The surface this nanobody covers is a patchwork of helices, strands and loops, where aromatic and aliphatic side chains lie among charged ones, most of them basic. It belongs to an rRNA small subunit methyltransferase F RNA-binding PUA-like domain-containing protein from a candidate division WOR-3 bacterium, and the sequence here may be just one domain. All structures and binding outcomes below come from computation, not from experiment.

Target: MVEKILKEIKNRFGIPEEVFTNWKLVLAGDLWIMSDEAYAFPIKNFSRRGIRLVRVYRDGYKLTTAGIQIFGKYATRNVLEISPEQVEDYLEGKDLFMNSSNVENGQVIVKCGDDYLGSGLYVNGKIKNQLPKGRRWY

Starting nanobody: QVQLQESGGGLVQPGGSLRLSCIASGRTYLISAMGWFRQVPGKERTFVSGIDIFEDDTYYVNSVKGRFTISRDRAKNTVYLQMNSLKPEDTAVYYCAAAVLSNMKIYWGQGTQVTVSS

In silico complex, binder last:
Amino acid sequence: MVEKILKEIKNRFGIPEEVFTNWKLVLAGDLWIMSDEAYAFPIKNFSRRGIRLVRVYRDGYKLTTAGIQIFGKYATRNVLEISPEQVEDYLEGKDLFMNSSNVENGQVIVKCGDDYLGSGLYVNGKIKNQLPKGRRWY
Amino acid sequence: QVQLQESGGGLVQPGGSLRLSCIASGRTYLISAMGWFRQVPGKERTFVSGIDIFEDDTYYVNSVKGRFTISRDRAKNTVYLQMNSLKPEDTAVYYCAAAVLSNMKIYWGQGTQVTVSS
Repeated sequence: MVEKILKEIKNRFGIPEEVFTNWKLVLAGDLWIMSDEAYAFPIKNFSRRGIRLVRVYRDGYKLTTAGIQIFGKYATRNVLEISPEQVEDYLEGKDLFMNSSNVENGQVIVKCGDDYLGSGLYVNGKIKNQLPKGRRWY
Repeated sequence: QVQLQESGGGLVQPGGSLRLSCIASGRTYLISAMGWFRQVPGKERTFVSGIDIFEDDTYYVNSVKGRFTISRDRAKNTVYLQMNSLKPEDTAVYYCAAAVLSNMKIYWGQGTQVTVSS
């Protein structure tokens, strides 16, 4: 079942399945990163439960903001660049308005330069902010 | 890159309280978690408390549960460690840490000394 989830992420964002091979992934409702076997990164020192990578719904999968921050750099599709001026609005949880023909309706990865910030929902020129309101810096 | 600045350490008697602060600057929107570690001379740095920025979950080593409370102020990019009922074994240099998942790095502050002694 993990392979099905990773294939769906590849289909949506172009993230190759092989980027996950050095990570300990656990399906427990959602798909979680429990450890980094390649770097021995101490995820458990900051979170007992690991890091949620993919939310699993009855009818789909959603890459989390944490997943985007780790793996968004490998994405080749449905990645939306925002300007430095828009970053503050995004981090404050505001929706963004932009016309883009490079993305499909649905979840998009939001980035500015080399910084992969989080999730958005693109619908015909509008990006609905998907940062959790309680997790925003502002 | 992320920079961290601690403050709030000092000398306190057993049973006393201190509040540590850690201000983050730079690309703070890349931080996925923040926390506190402590180090006694000649020993490795050990985890004390952490907060997951996205899930807002808090975590504590067993020896400080019920005595220490981690919290944050989003508007100030600041994380706090409220330390109550301090014991001599809490004496250490306390380091703020920030985890950045995009580059798999932990960024550290300079450390602040906490000394619990009568």

Residues are numbered sequentially along each chain, not by an antibody scheme. Each variant is built from and compared with the working design, the best one so far.

## Variant 1: Tyr59Trp

The binder's Tyr59, in CDR2, only grazes the target's Lys44. What does a larger ring do here?

Prediction: Computed binding goes down. Trp59 lies against the target's Phe46, Ser47 and Arg48, but the added contact brings no benefit. The bulky indole may be an awkward fit for this loop.

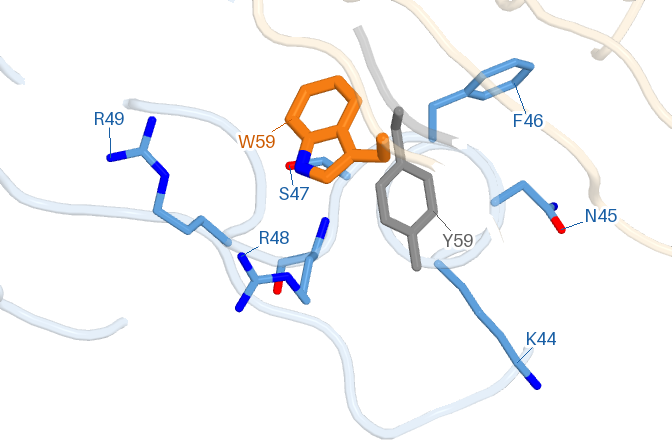
Tyr59Trp beside target residues Lys44 to Arg49, with the old side chain gray, the new one orange and the target's residues blue. These views use one predicted model apiece and draw its polar contacts as dashes; the text goes by what most predictions agree on, which may be fewer bonds.

## Variant 2: Leu101Asn

In CDR3, Leu101 nestles against the target's Ile51, Ala66 and Ile70. Can a polar residue of similar size stand in?

Prediction: The substitution is strongly deleterious in silico. Of those partners, Asn101 keeps only Ile70, although the binder's Met34 now meets the target's Trp137. An amide probably gives up water here without finding hydrogen bonds in return.

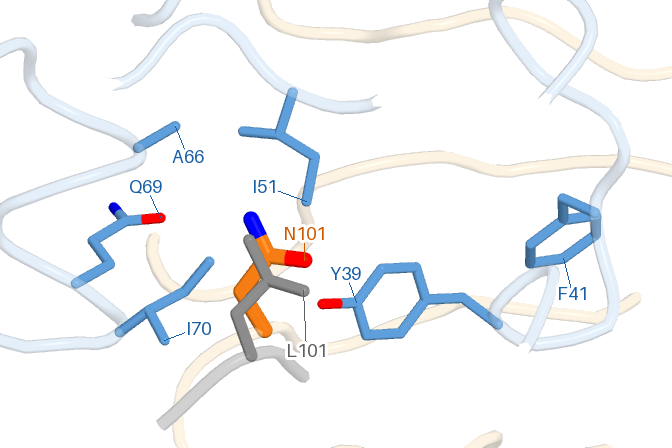
Leu101Asn near the target's Ile51, Ala66 and Ile70.

## Variant 3: Leu30Ala

Leu30, in CDR1, rests against the target's Asp115. What happens when it is trimmed to a methyl group?

Prediction: Computed binding falls sharply, and no reliable pose emerges. The lost contact seems too modest to explain this, so the leucine may also help shape CDR1.

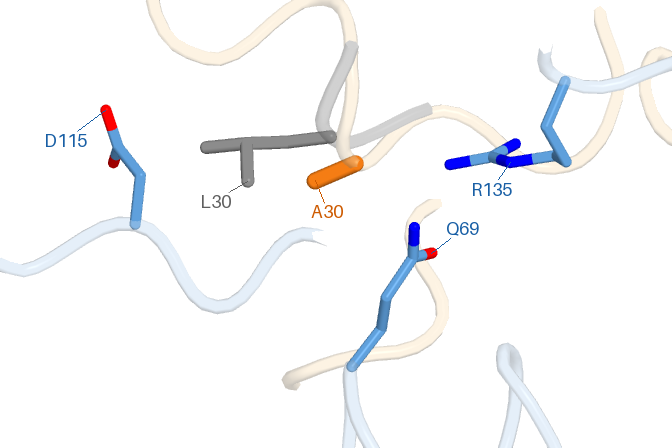
Leu30Ala with the target's Gln69, Asp115 and Arg135.

## Variant 4: Ile31Asp

The next CDR1 residue, Ile31, makes no lasting contact with the target. Is there room for a negative charge?

Prediction: This variant badly underperforms in silico, leaving the binder's placement uncertain. The contacts offer no explanation; perhaps the loop needs a hydrophobic residue here to hold its shape.

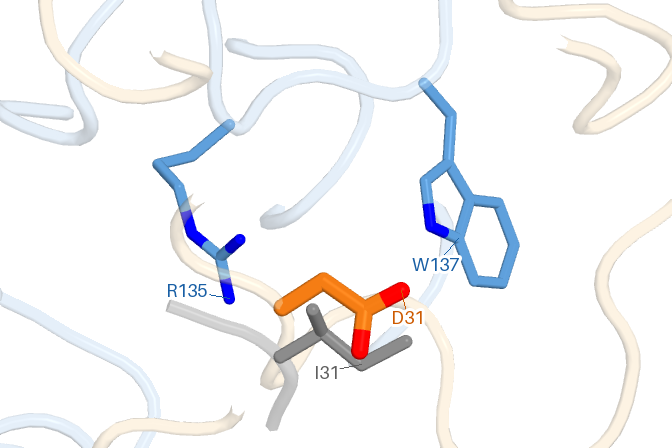
Ile31Asp near the target's Arg135 and Trp137.

## Variant 5: Tyr29Arg

CDR1's Tyr29 lies against the target's Leu91, Asp115 and Leu117, and hydrogen-bonds to Asp115 and, through a backbone link, to Gln69. With an aspartate so close, how does arginine fare?

Prediction: Computed binding drops steeply, with no trustworthy model of the complex. Tyrosine offers a ring to the leucines and a hydroxyl to the acid, a combination that a flexible, charged arginine probably cannot match.

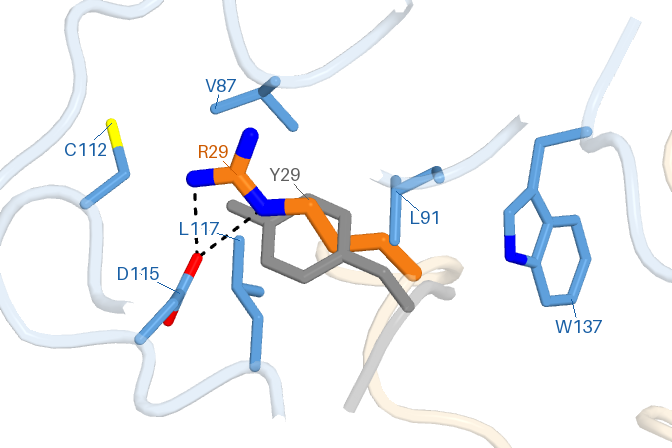
Tyr29Arg among the target's Leu91, Asp115, Leu117 and Trp137.

## Variant 6: Tyr29Arg + Asp57Asn

The same replacement of Tyr29, by the target's leucines and Asp115, now comes with a change at CDR2's Asp57, which has no stable target contact. How does the pair do?

Prediction: It is heavily deleterious in silico, again without a dependable pose. Tyr29Arg does as much alone, so little can be learned about Asp57Asn.

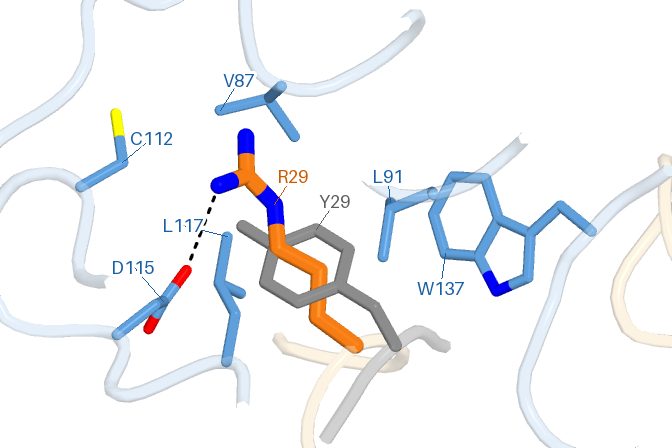
The Tyr29Arg substitution of this pair, with the target's Leu91, Asp115 and Leu117.

## Variant 7: Arg27Gln

Arg27, in CDR1, forms a salt bridge with the target's Asp115. Will a neutral polar side chain serve?

Prediction: Computed binding goes down a long way, and the binder finds no convincing position. Glutamine can donate hydrogen bonds but is shorter and uncharged, which suggests that the ion pair helps anchor CDR1.

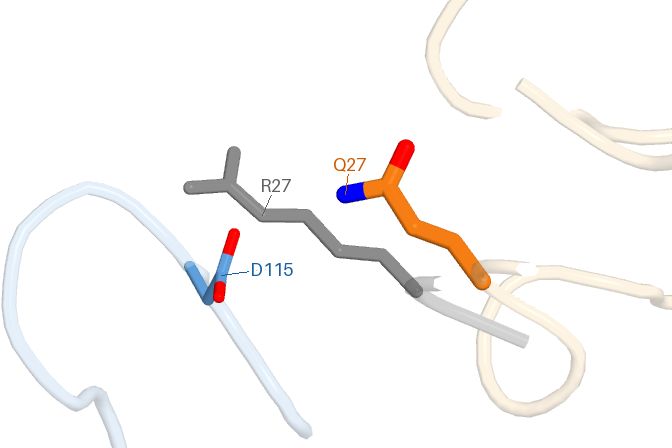
Arg27Gln and the target's Asp115.

## Variant 8: Glu55Asn

In CDR2, Glu55 makes a salt bridge with the target's Arg52. What follows from a shorter, neutral amide?

Prediction: The variant underperforms by a wide margin in silico. The pose shifts, Asn55 has no consistent partner, and the binder's Phe54 leaves the target's Thr65. The salt bridge probably helps set the binder's orientation.

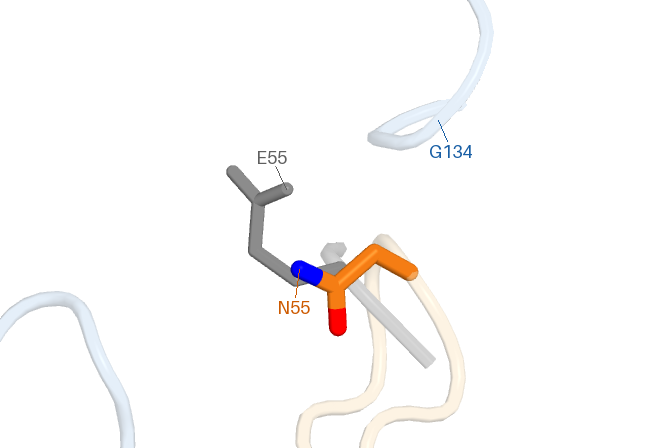
Glu55Asn near the target's Gly134, with the old binder laid onto the new pose.

## Variant 9: Leu101Gly

Back in CDR3, Leu101 covers the target's Ile51, Ala66 and Ile70. What if it has no side chain at all?

Prediction: Removing it is predicted to be severely deleterious, and no credible pose results. Glycine presumably leaves the patch unfilled and loosens the loop. Together with the asparagine result, this points to a need for nonpolar bulk.

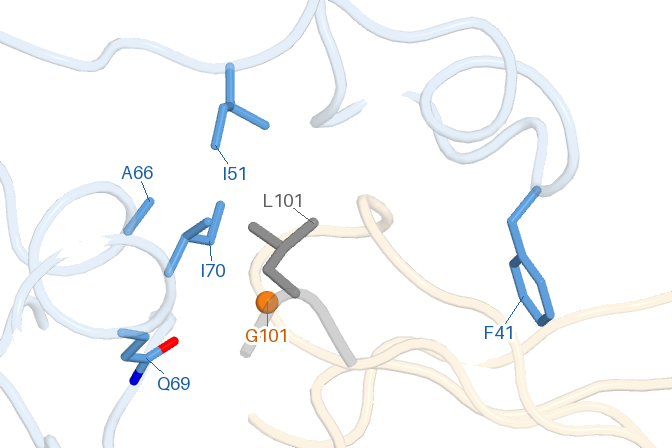
Leu101Gly with the target's Phe41, Ile51, Ala66 and Ile70.

## Variant 10: Phe54Glu + Asp56Glu

CDR2's Phe54 leans on the target's Thr65 and Gln69, while Asp56 has no regular partner. How do glutamates at both positions compare?

Prediction: The pair is predicted to be neutral, so the working design stays. Glu54 touches the target's Pro132 and forms a salt bridge with Arg135, and Glu56 just brushes Gly134. The binder's Arg74 also gains a hydrogen bond to the backbone of the target's Tyr138. These polar contacts may roughly offset the lost aromatic packing.

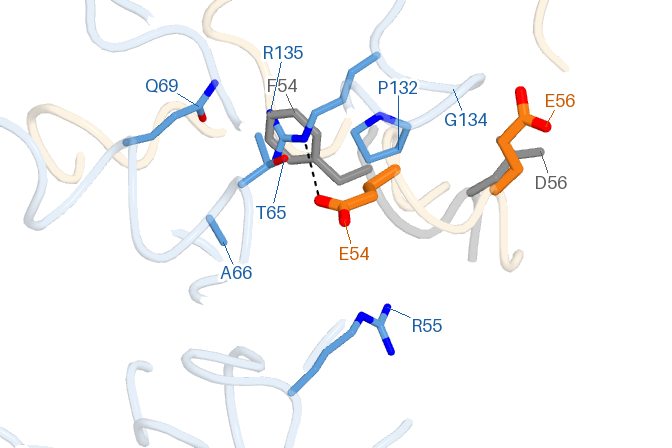
Phe54Glu + Asp56Glu near the target's Thr65, Gln69, Pro132, Gly134 and Arg135.

## Variant 11: Glu55Lys

The binder's Glu55 pairs with the target's Arg52. What does reversing its charge do?

Prediction: Computed binding plunges, and the complex cannot be modelled with confidence. Lysine removes the salt bridge and is likely repelled by the arginine, though the asparagine variant suggests that losing the acid is costly enough.

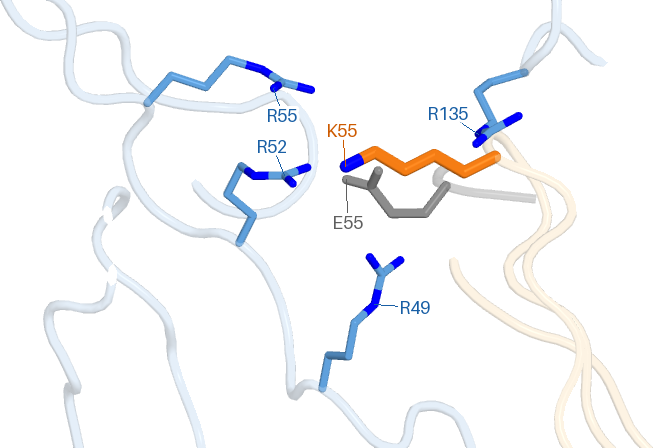
Glu55Lys with the target's Arg49, Arg52, Arg55 and Arg135, the variant laid onto the earlier design's pose.

## Variant 12: Tyr59Gln

Tyr59 in CDR2 makes only glancing contact with the target's Lys44. How does a slimmer, polar side chain do?

Prediction: It outperforms in silico, and this variant becomes the working design. Gln59 hydrogen-bonds to the backbone of Lys44 and sits against Asn45 and Arg48. The binder's Asp57 gains a hydrogen bond to the target's Ser47 and a salt bridge with Arg48, while Glu55 adds packing against Arg52. A narrow amide may let CDR2 settle closer than either tyrosine or tryptophan allows.

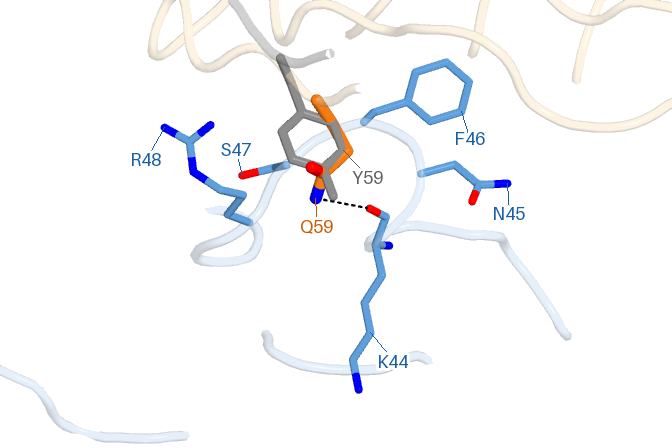
Tyr59Gln beside target residues Lys44 to Arg48.

## Variant 13: Met104Leu

In the working design, CDR3's Met104 touches the target's Trp23, Tyr39, Phe41 and Ile70. What changes with a branched hydrophobic residue?

Prediction: Computed binding goes up, and Leu104 joins Gln59 in the working design. It keeps the aromatic partners but no longer reaches Ile70. Elsewhere, the binder's Ile53, Asp57 and Gln59 gain packing against the target's Trp137, Ser47 and Phe46, respectively. Being less flexible than methionine, leucine may cost less to hold against the rings.

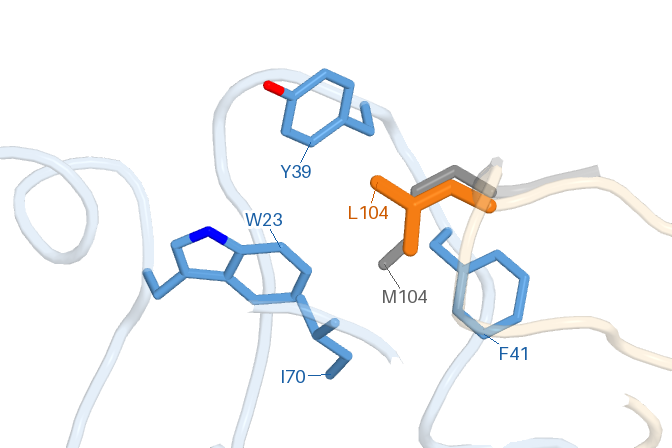
Met104Leu with the target's Trp23, Tyr39, Phe41 and Ile70.

## Variant 14: Phe54Asp + Asp56Glu

The binder's Phe54 now rests on the target's Thr65, Ala66 and Arg135, and Asp56 still lacks a steady partner. How does this combination of acids perform?

Prediction: The pair is predicted to be beneficial, and both substitutions are carried forward. Asp54 forms a salt bridge with Arg135, while Glu56 finds no lasting contact. The binder's Tyr29 gains the target's Trp137, its Phe37 gains Phe46, and its Ile53 moves from Trp137 to Gly134. Binder residues Asp52 and Asp57 lose hydrogen bonds to the target's Phe46 backbone and Ser47, respectively.

The new ion pair is a plausible cause, but neither substitution is tested alone. Glu54 makes the same bridge in a neutral variant, on a different background, so aspartate's shorter reach is only one possible explanation.

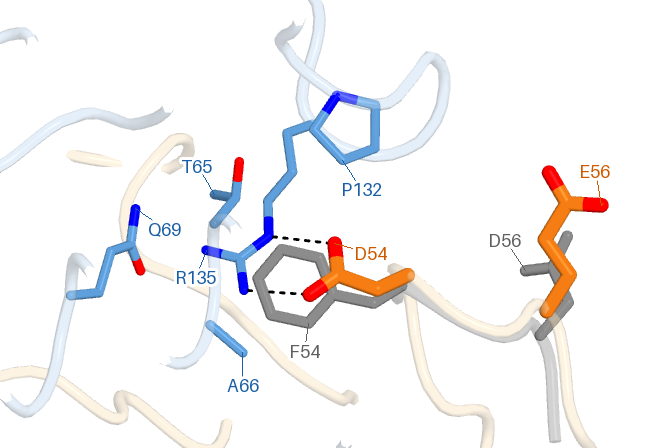
Phe54Asp + Asp56Glu near the target's Thr65, Ala66, Pro132 and Arg135.

## Variant 15: Ser32Val + Glu55Pro

CDR1's Ser32 skims the target's Arg135, while CDR2's Glu55 lies against the target's Trp32 and pairs with Arg52. What do two nonpolar replacements bring?

Prediction: Computed binding goes down markedly, and the working design stands. Val32 presses against Arg135, but Pro55 has no persistent contact. The binder's Asp54 gains the target's Pro132 while losing its bridge to Arg135. The binder's Tyr29 loses a backbone hydrogen bond to that arginine, and its Phe37 leaves the target's Phe46. Earlier results make the loss of Glu55 a likely cause, though valine may contribute.

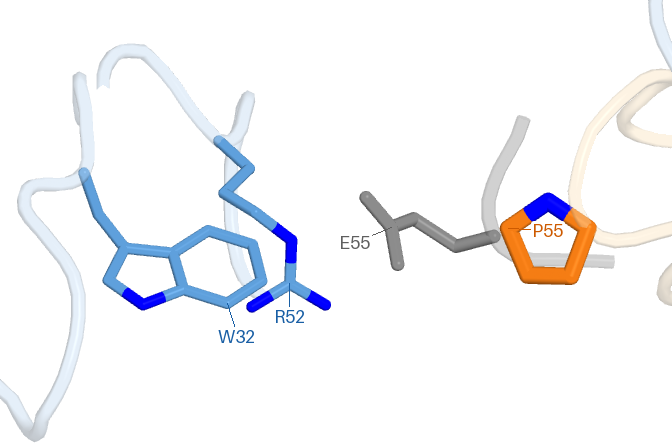
The Glu55Pro substitution of this pair, with the target's Trp32 and Arg52.

## What this target wants

The best design carries Phe54Asp + Asp56Glu + Tyr59Gln + Met104Leu. It far outperforms the starting nanobody in silico, and its interface is modelled with confidence.

Final nanobody: QVQLQESGGGLVQPGGSLRLSCIASGRTYLISAMGWFRQVPGKERTFVSGIDIDEEDTQYVNSVKGRFTISRDRAKNTVYLQMNSLKPEDTAVYYCAAAVLSNLKIYWGQGTQVTVSS

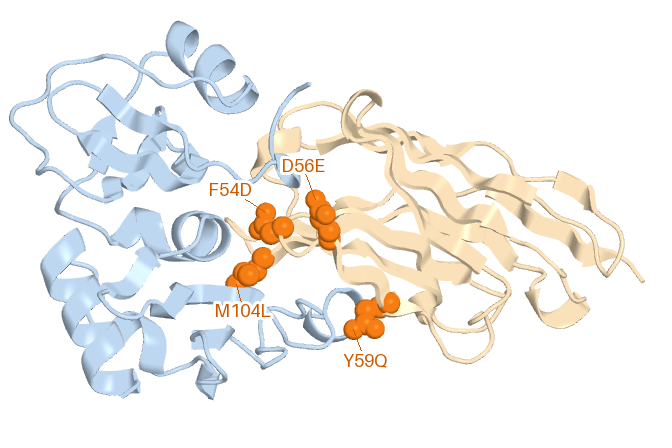
The whole final complex, target pale blue and binder pale orange, with side chains that differ from the start as orange spheres.

In CDR1, the predictions favor Arg27 to pair with the target's Asp115, and Tyr29 to hydrogen-bond to that acid while covering Leu91, Leu117 and Trp137. They also favor keeping the binder's hydrophobic Leu30 and Ile31, possibly for loop shape.

In CDR2, they favor acids facing arginines: Glu55 for the target's Arg52 and, less certainly, Asp54 for Arg135. At binder position 59, slim, polar glutamine suits the target's Asn45 to Arg48 stretch.

In CDR3, they favor leucines: Leu101 on the target's Phe41, Ile51, Ala66 and Ile70, and Leu104 on Trp23, Tyr39 and Phe41.

The predictions argue against removing the charge at binder position 27 or 55, putting arginine at 29, shrinking 30, placing an acid at 31, enlarging the ring at 59, or making 101 polar or tiny.